A minibinder and its mutants against a NifU C-terminal domain protein

The starting design was a 78-residue minibinder that laid two helices against a mostly helical face of its target, a NIF system FeS cluster assembly NifU C-terminal domain-containing protein from Myxococcota. All the structures and binding effects described here were computed, and none was measured.

The target sequence: MPASIDQLLKVCREVLAPLVKADGGELYIVAVEPDHLTLHLAGSYSGCPGVTLTTRGVIEPAVLAVAPSAKVVVTSGARVPEGASLIS

The starting binder: GAADVFRSLAAFLRRLVRKAKDQGRPSPADIVRRARRAARFVIEKDGKSGRARRETKRMARRFVRDIRRSLRRAGLPQ

Co-folded model of the target and the binder:
């Protein structure tokens, strides 16, 4: 069963954003669709330190726990893609 | 499974403990609060019942306990 947009948004708000924020980062949602999530990391991640560790170490496992078939794309940098929404 | 998720979360949270020791932020209370929130989410989304759910809850308690121990070893009050 494909993951709903609501499930993907919930893991981002409840788990990922708090952890990213505690690490000094900013987490943006660039796009969300059933089984597809595009995120952007800024703040402490703008120079690409630790992006791979965060993506592989927490973002992917947490999303896959909610939506085992989901595809996750993570970008990083100070320039935030147009239309992205900051999760506070 | 749940064990893999808790292991990944623990590794990330231990990084935050190191940051707290080295830089004074995030606070130990913030780290524990975020660990508990993540653990609750894993239990709820694991979707298991009965014995399997009890096992997931045990993993969650161990996960939080291990993070608190890491804070103590780092000399950080809770």
């Amino acid at each position: 069963m494909p993951a709903s947009i609501d499930q993907l948004l919930k893991v981002c708000r409840e788990v990922l954003a708090p952890l990213v924020k505690a690490d000094g980062g900013e987490l943006y949602i660039v796009a969300v669709e059933p089984d597809h999530l595009t995120l952007h990391l800024a703040g402490s991640y703008s120079g690409c330190p630790g992006v791979t560790l965060t993506t592989r170490g927490v973002i992917e496992p947490a999303v896959l726990a909610v939506a085992p078939s989901a595809k996750v794309v993570v970008t990083s940098g100070a320039r935030v893609p147009e239309g992205a929404s900051l999760i506070s | 499974g749940a064990a893999d998720v808790f292991r990944s979360l623990a590794a990330f949270l231990r990084r935050l403990v190191r940051k707290a020791k080295d830089q004074g932020r995030p606070s130990p209370a913030d780290i524990v609060r975020r660990a508990r929130r993540a653990a609750r989410f894993v239990i709820e989304k694991d979707g298991k019942s009965g014995r399997a759910r009890r096992e997931t809850k045990r993993m969650a308690r161990r996960f939080v306990r291990d993070i608190r121990r890491s804070l103590r070893r780092a000399g950080l009050p809770q």

On the binder's first helix, Phe12 sat among target Leu19, Asp23, Thr54 and Val58, while Arg15 and Lys19 formed salt bridges with that same aspartate. The second helix ran from Arg34, over target Pro18, to Phe41 and Lys45, both near target Lys10 and Val66. Each mutant was made from, and compared with, the best design so far, which we will call the working design.

We begin with Asp30Arg/Arg34Leu, on the second helix. Asp30 had no lasting contact, while Arg34 lay against target Pro18 and Ala22 and hydrogen-bonded to the proline's backbone. The mutant ranked far better and became the working design. Arg30 took over the Ala22 contact, and Leu34 settled on target Pro18 and Leu19. Leucine probably suited that nonpolar patch, although the credit belongs to the pair.

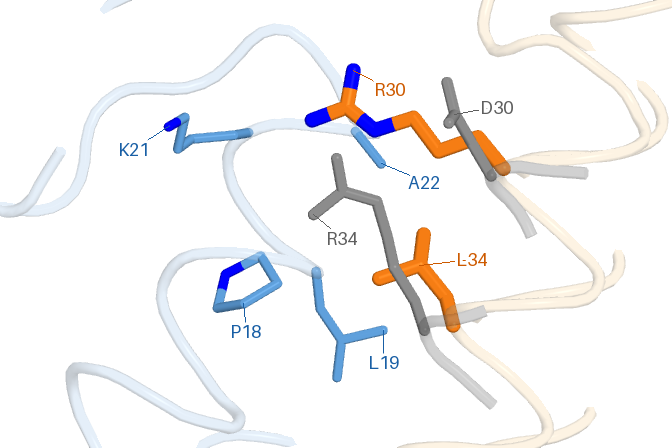
Asp30Arg/Arg34Leu beside target Pro18, Leu19, Lys21 and Ala22, with old side chains gray, new ones orange and target residues blue. These views use one predicted model apiece and draw its polar contacts as dashes; a bond that most other predictions lack is treated as absent in the text.

Lys19Arg changed the lysine that held target Asp23 by both a salt bridge and a backbone hydrogen bond. It was predicted to weaken binding. Arginine kept the salt bridge but lost the hydrogen bond, which suggests that geometry mattered here as well as charge.

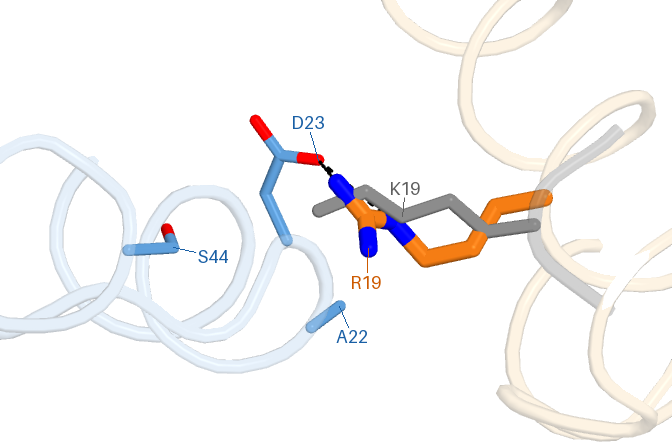
Lys19Arg with target Ala22, Asp23 and Ser44.

Arg30His/Leu34Trp replaced the residues covering target Ala22, Pro18 and Leu19. This mutant ranked far worse and could not be placed reliably on the target. Tryptophan may have been too bulky, but there were no dependable contacts to check that against.

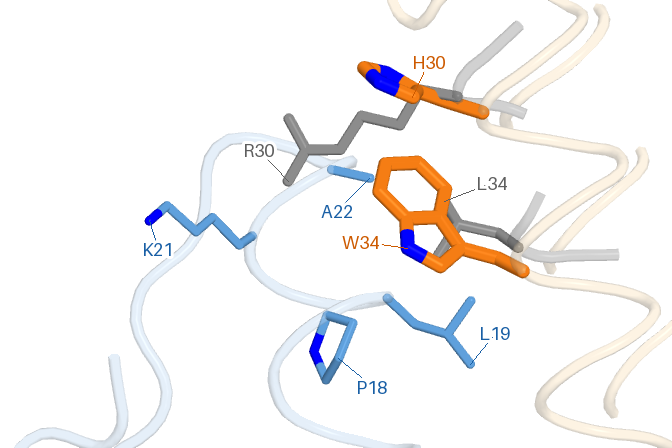
Arg30His/Leu34Trp with target Pro18, Leu19, Lys21 and Ala22.

Ser8Gln/Phe41Glu altered both helices, where Ser8 had touched target Gly57 and Phe41 had covered target Val11, Val15, Ala62 and Val66. The pair was computed to be strongly unfavorable. The binder sat differently, with Gln8 on target Val15, and Glu41 against target Pro18 and salt-bridged to Lys21. A carboxylate was probably a poor match for the nonpolar patch the ring had occupied.

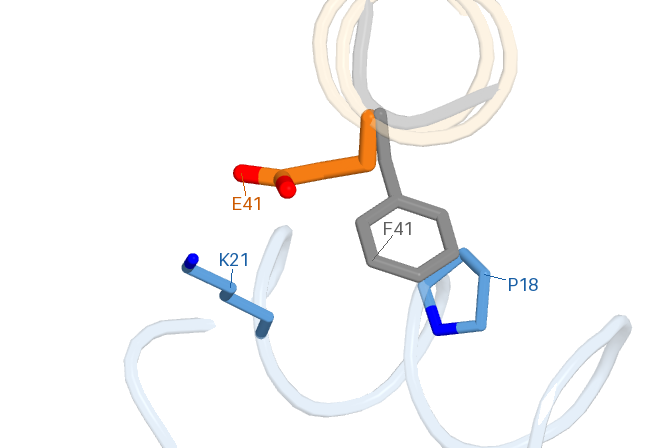
Phe41Glu near target Pro18 and Lys21, with the old binder laid onto the new pose.

Ser8Val changed only the serine by target Gly57. It ranked about the same, and serine stayed. Valine reached target Val58 and Pro61, while binder Phe12 and Arg15 shifted from target Thr54 to Thr55, so gains and losses may have cancelled.

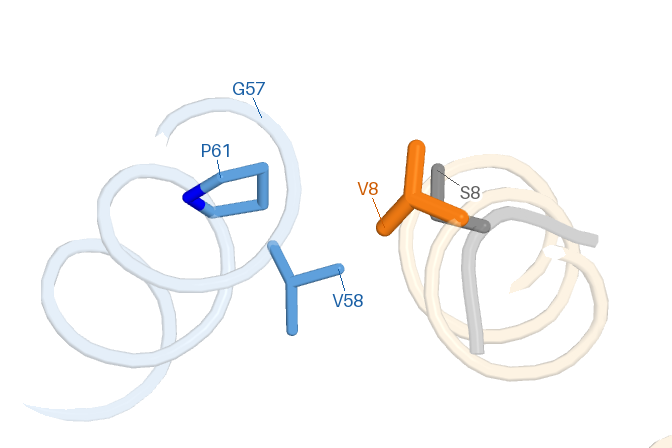
Ser8Val with target Gly57, Val58 and Pro61.

Next came Phe41Ile, at the ring lying on target Val11, Val15, Ala62 and Val66. By the score it was far inferior. Isoleucine kept only Val15 of those four and picked up target Glu14. Being hydrophobic was apparently not enough, since the shorter, branched side chain did not span the two target helices.

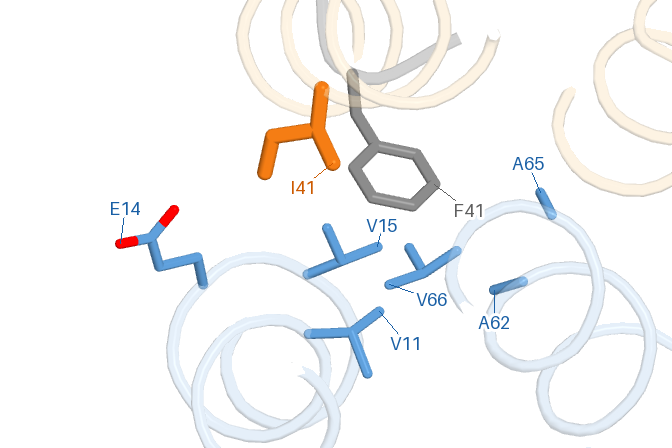
Phe41Ile among target Val11, Glu14, Val15, Ala62 and Val66.

Phe12Tyr/Phe41Arg changed that same ring along with the one set among target Leu19, Asp23, Thr54 and Val58. Binding was predicted to weaken greatly, and no trustworthy pose emerged. Both mutations brought polar groups into largely nonpolar surroundings, so either could have been responsible.

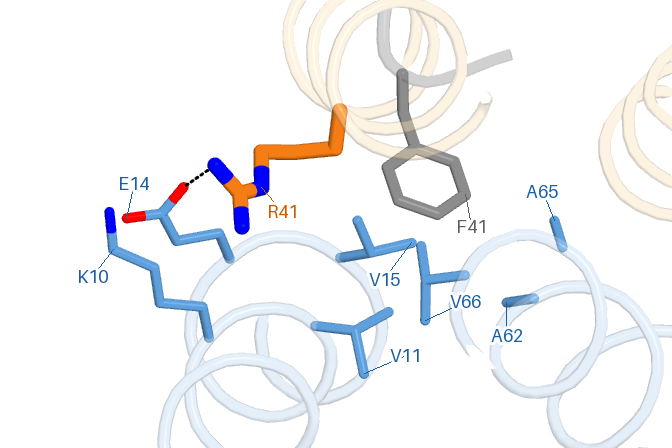
Phe41Arg with target Lys10, Val11, Val15, Ala62 and Val66.

Ser8Tyr put a large aromatic residue where serine had met target Gly57. The mutant ranked worse. Tyrosine kept that contact and added target Pro61, so the contacts did not explain the result.

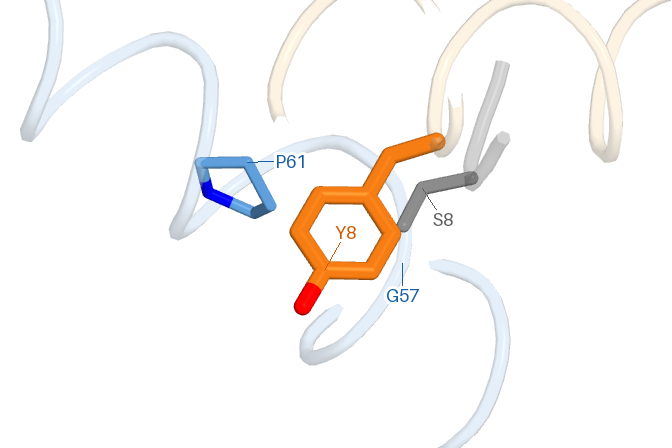
Ser8Tyr beside target Gly57 and Pro61.

Ser8Asp/Pro77His combined a change at the same serine with one at a loop proline that had no stable hold on the target. It was computed to be unfavorable. Asp8 only grazed target Gly57 and Pro61, and His77 found no lasting partner. An unpaired charge at the interface may have been costly, though the loss of the proline could also have contributed.

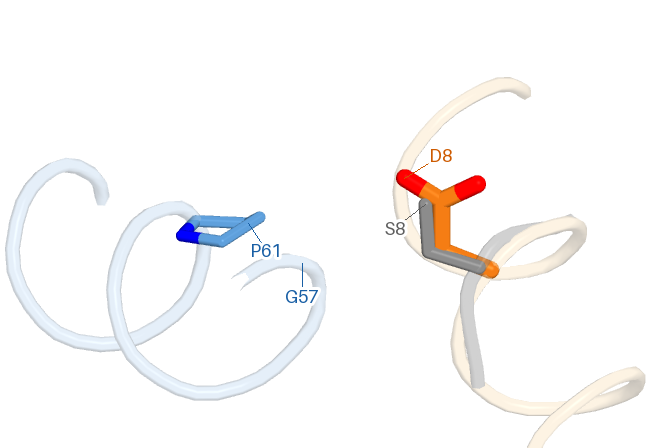
Ser8Asp beside target Gly57 and Pro61.

Lys45Val replaced a second-helix lysine that rested on target Val66. It was predicted to strengthen binding and was carried forward. Valine touched both Ala65 and Val66 of the target, and binder Glu44 gained a salt bridge to target Lys10. A compact nonpolar residue likely fitted this edge better, and removing a positive charge near that target lysine may have helped.

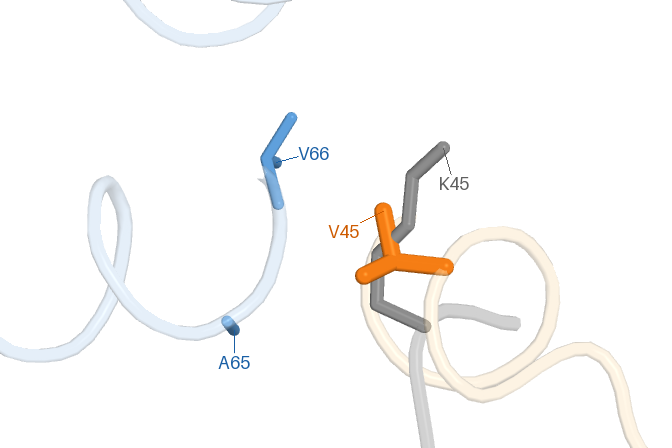
Lys45Val with target Ala65 and Val66.

On the first helix, Leu16Val shortened a side chain lying against target Ala22 and Asp23. The result was inferior by the score. Valine still met both, but binder Arg30 lost target Ala22 and binder Leu34 lost target Leu19. Leucine may have helped seat these neighbors, and it is also generally better suited to a helix.

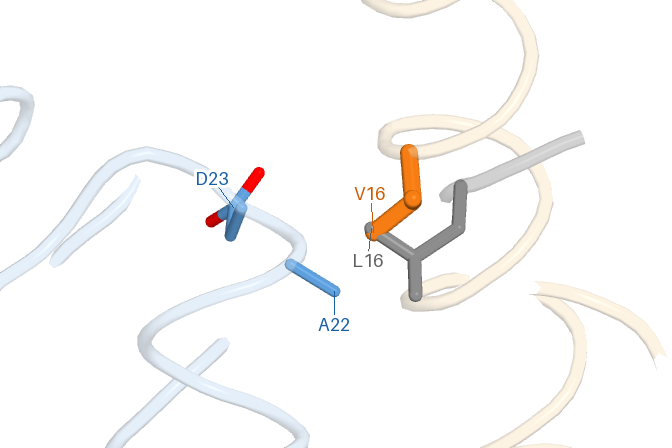
Leu16Val with target Ala22 and Asp23.

Pro26Asp/Arg37Ser changed a loop proline on target Ala22 and a second-helix arginine that brushed target Glu14 and Pro18. It ranked worse. Both new residues made only glancing contact, and binder Lys19 lost its hydrogen bond to the backbone of target Asp23. The rigid proline may have organized this corner, but the two mutations were not separated.

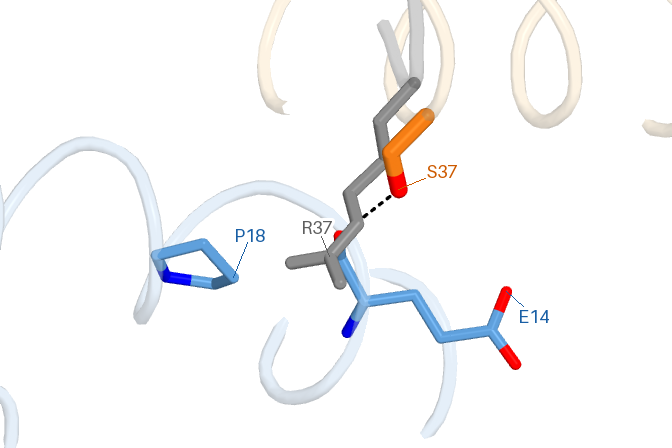
Arg37Ser near target Glu14 and Pro18.

Leu16Tyr returned to the leucine on target Ala22 and Asp23. It was computed to be highly unfavorable, leaving the binder's position uncertain. A plausible reading is that there was no room for so large a ring.

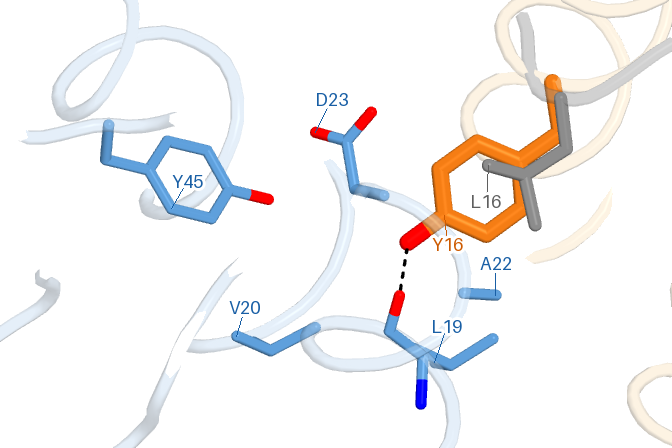
Leu16Tyr with target Leu19, Val20, Ala22, Asp23 and Tyr45.

Phe41Trp enlarged the ring that, in this working design, touched target Val11, Val15 and Val66. The ranking was essentially unchanged, and phenylalanine stayed. Tryptophan kept those contacts and added target Ala62 and Ala65, so the patch seemed to accept a larger aromatic without rewarding it.

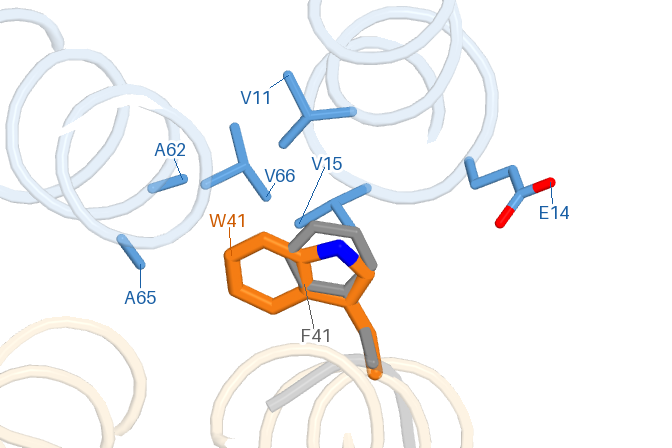
Phe41Trp among target Val11, Val15, Ala62, Ala65 and Val66.

Leu9Phe replaced a first-helix leucine that only just reached target Leu19 and Val58. This mutant was superior by the score and became the working design. Phenylalanine lay against target Val58 and Ala62, probably filling nonpolar space that leucine had left open.

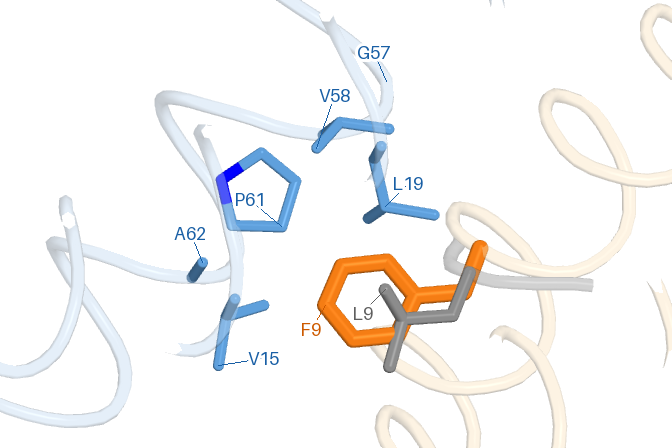
Leu9Phe with target Val15, Leu19, Val58 and Ala62.

Arg15Gln removed an arginine that paired with target Asp23, hydrogen-bonded to the backbone of target Gly50 and leaned on target Leu53. It was computed to be roughly neutral and was not kept. Glutamine retained only the Leu53 contact. Perhaps the polar bonds had barely repaid the cost of shedding water, with binder Lys19 already serving the aspartate.

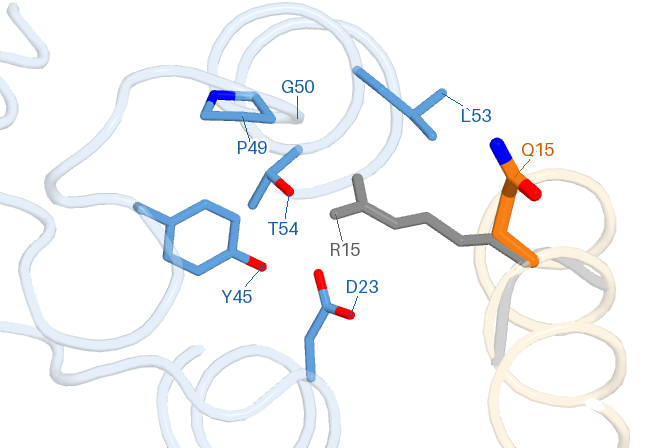
Arg15Gln with target Asp23, Gly50, Leu53 and Thr54.

Phe41Trp then appeared again, now with binder Phe9 present and the old ring touching target Val11, Val15, Ala62, Ala65 and Val66. It ranked about level, so the working design stood. Tryptophan met exactly the same residues, suggesting that phenylalanine already covered the useful surface.

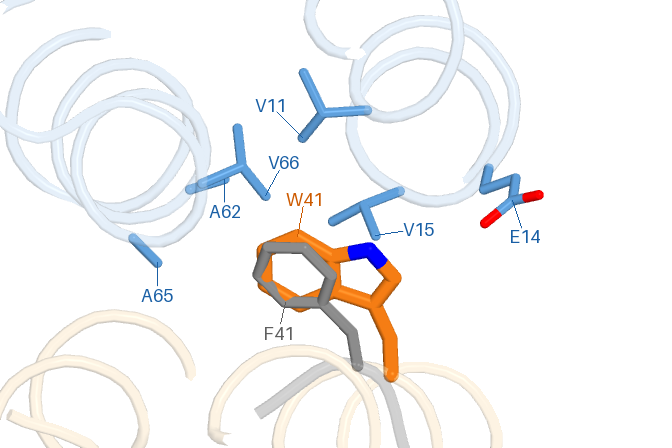
Phe41Trp with target Val11, Glu14, Val15, Ala62, Ala65 and Val66.

Arg37Met replaced an arginine that by now lay on target Pro18 and hydrogen-bonded to the backbone of target Glu14. The mutation was computed to be favorable and was kept. Methionine turned to target Val15 and Leu19 instead. Its flexible, nonpolar chain probably completed a hydrophobic strip between binder Leu34 and Phe41.

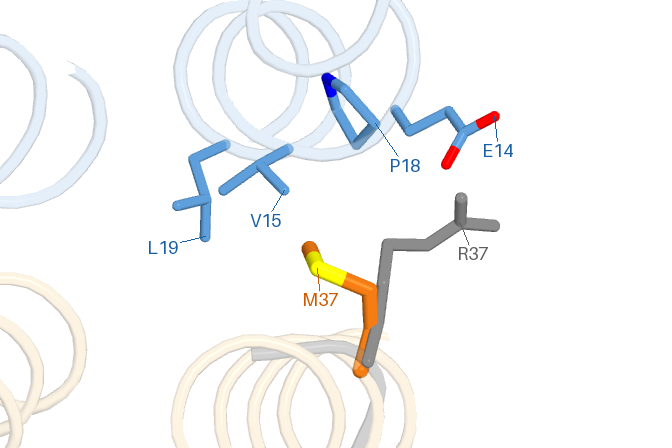
Arg37Met with target Glu14, Val15, Pro18 and Leu19.

Phe12Glu/Leu16Ile changed the ring among target Leu19, Asp23, Thr54 and Val58, and the leucine on target Ala22 and Asp23. The pair was predicted to weaken binding. Glu12 still touched Val58 but put its negative charge near Asp23, while Ile16 only skimmed the target. Repulsion and looser packing may both have played a part.

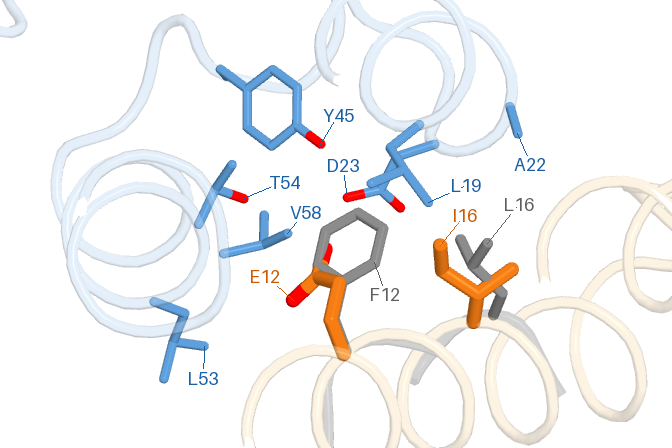
Phe12Glu/Leu16Ile with target Leu19, Ala22, Asp23, Thr54 and Val58.

The best design overall therefore carried Leu9Phe/Asp30Arg/Arg34Leu/Arg37Met/Lys45Val. It ranked far better than the start, and its interface was predicted with confidence.

Its sequence: GAADVFRSFAAFLRRLVRKAKDQGRPSPARIVRLARMAARFVIEVDGKSGRARRETKRMARRFVRDIRRSLRRAGLPQ

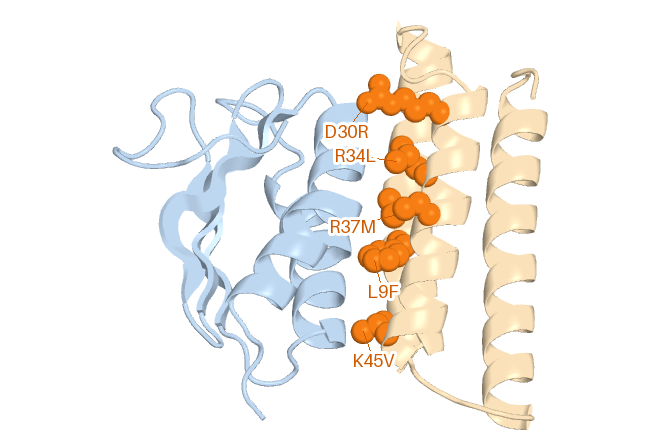
The whole final complex, with the target pale blue, the binder pale orange and the side chains that differ from the start as orange spheres.

So what did this target want? The predictions favored nonpolar cover across its helices: binder Leu34 and Met37 over target Val15, Pro18 and Leu19, binder Phe9 and Phe12 around target Val58, and binder Val45 on target Ala65 and Val66. Binder position 41 called for a large aromatic, with phenylalanine and tryptophan about equal. Around target Ala22 and Asp23, the favored binder kept Leu16, Lys19 and Pro26 and added Arg30, though the last two were only tested in paired mutations. Binder position 15 tolerated glutamine, and position 8 did best with a small, uncharged serine or valine.

The predictions argued against isoleucine at binder position 41, valine or tyrosine at 16, arginine at 19 and tyrosine at 8. With less certainty, because the mutations came in pairs, they also argued against a charge at 12 or 41 and a bulky ring at 34.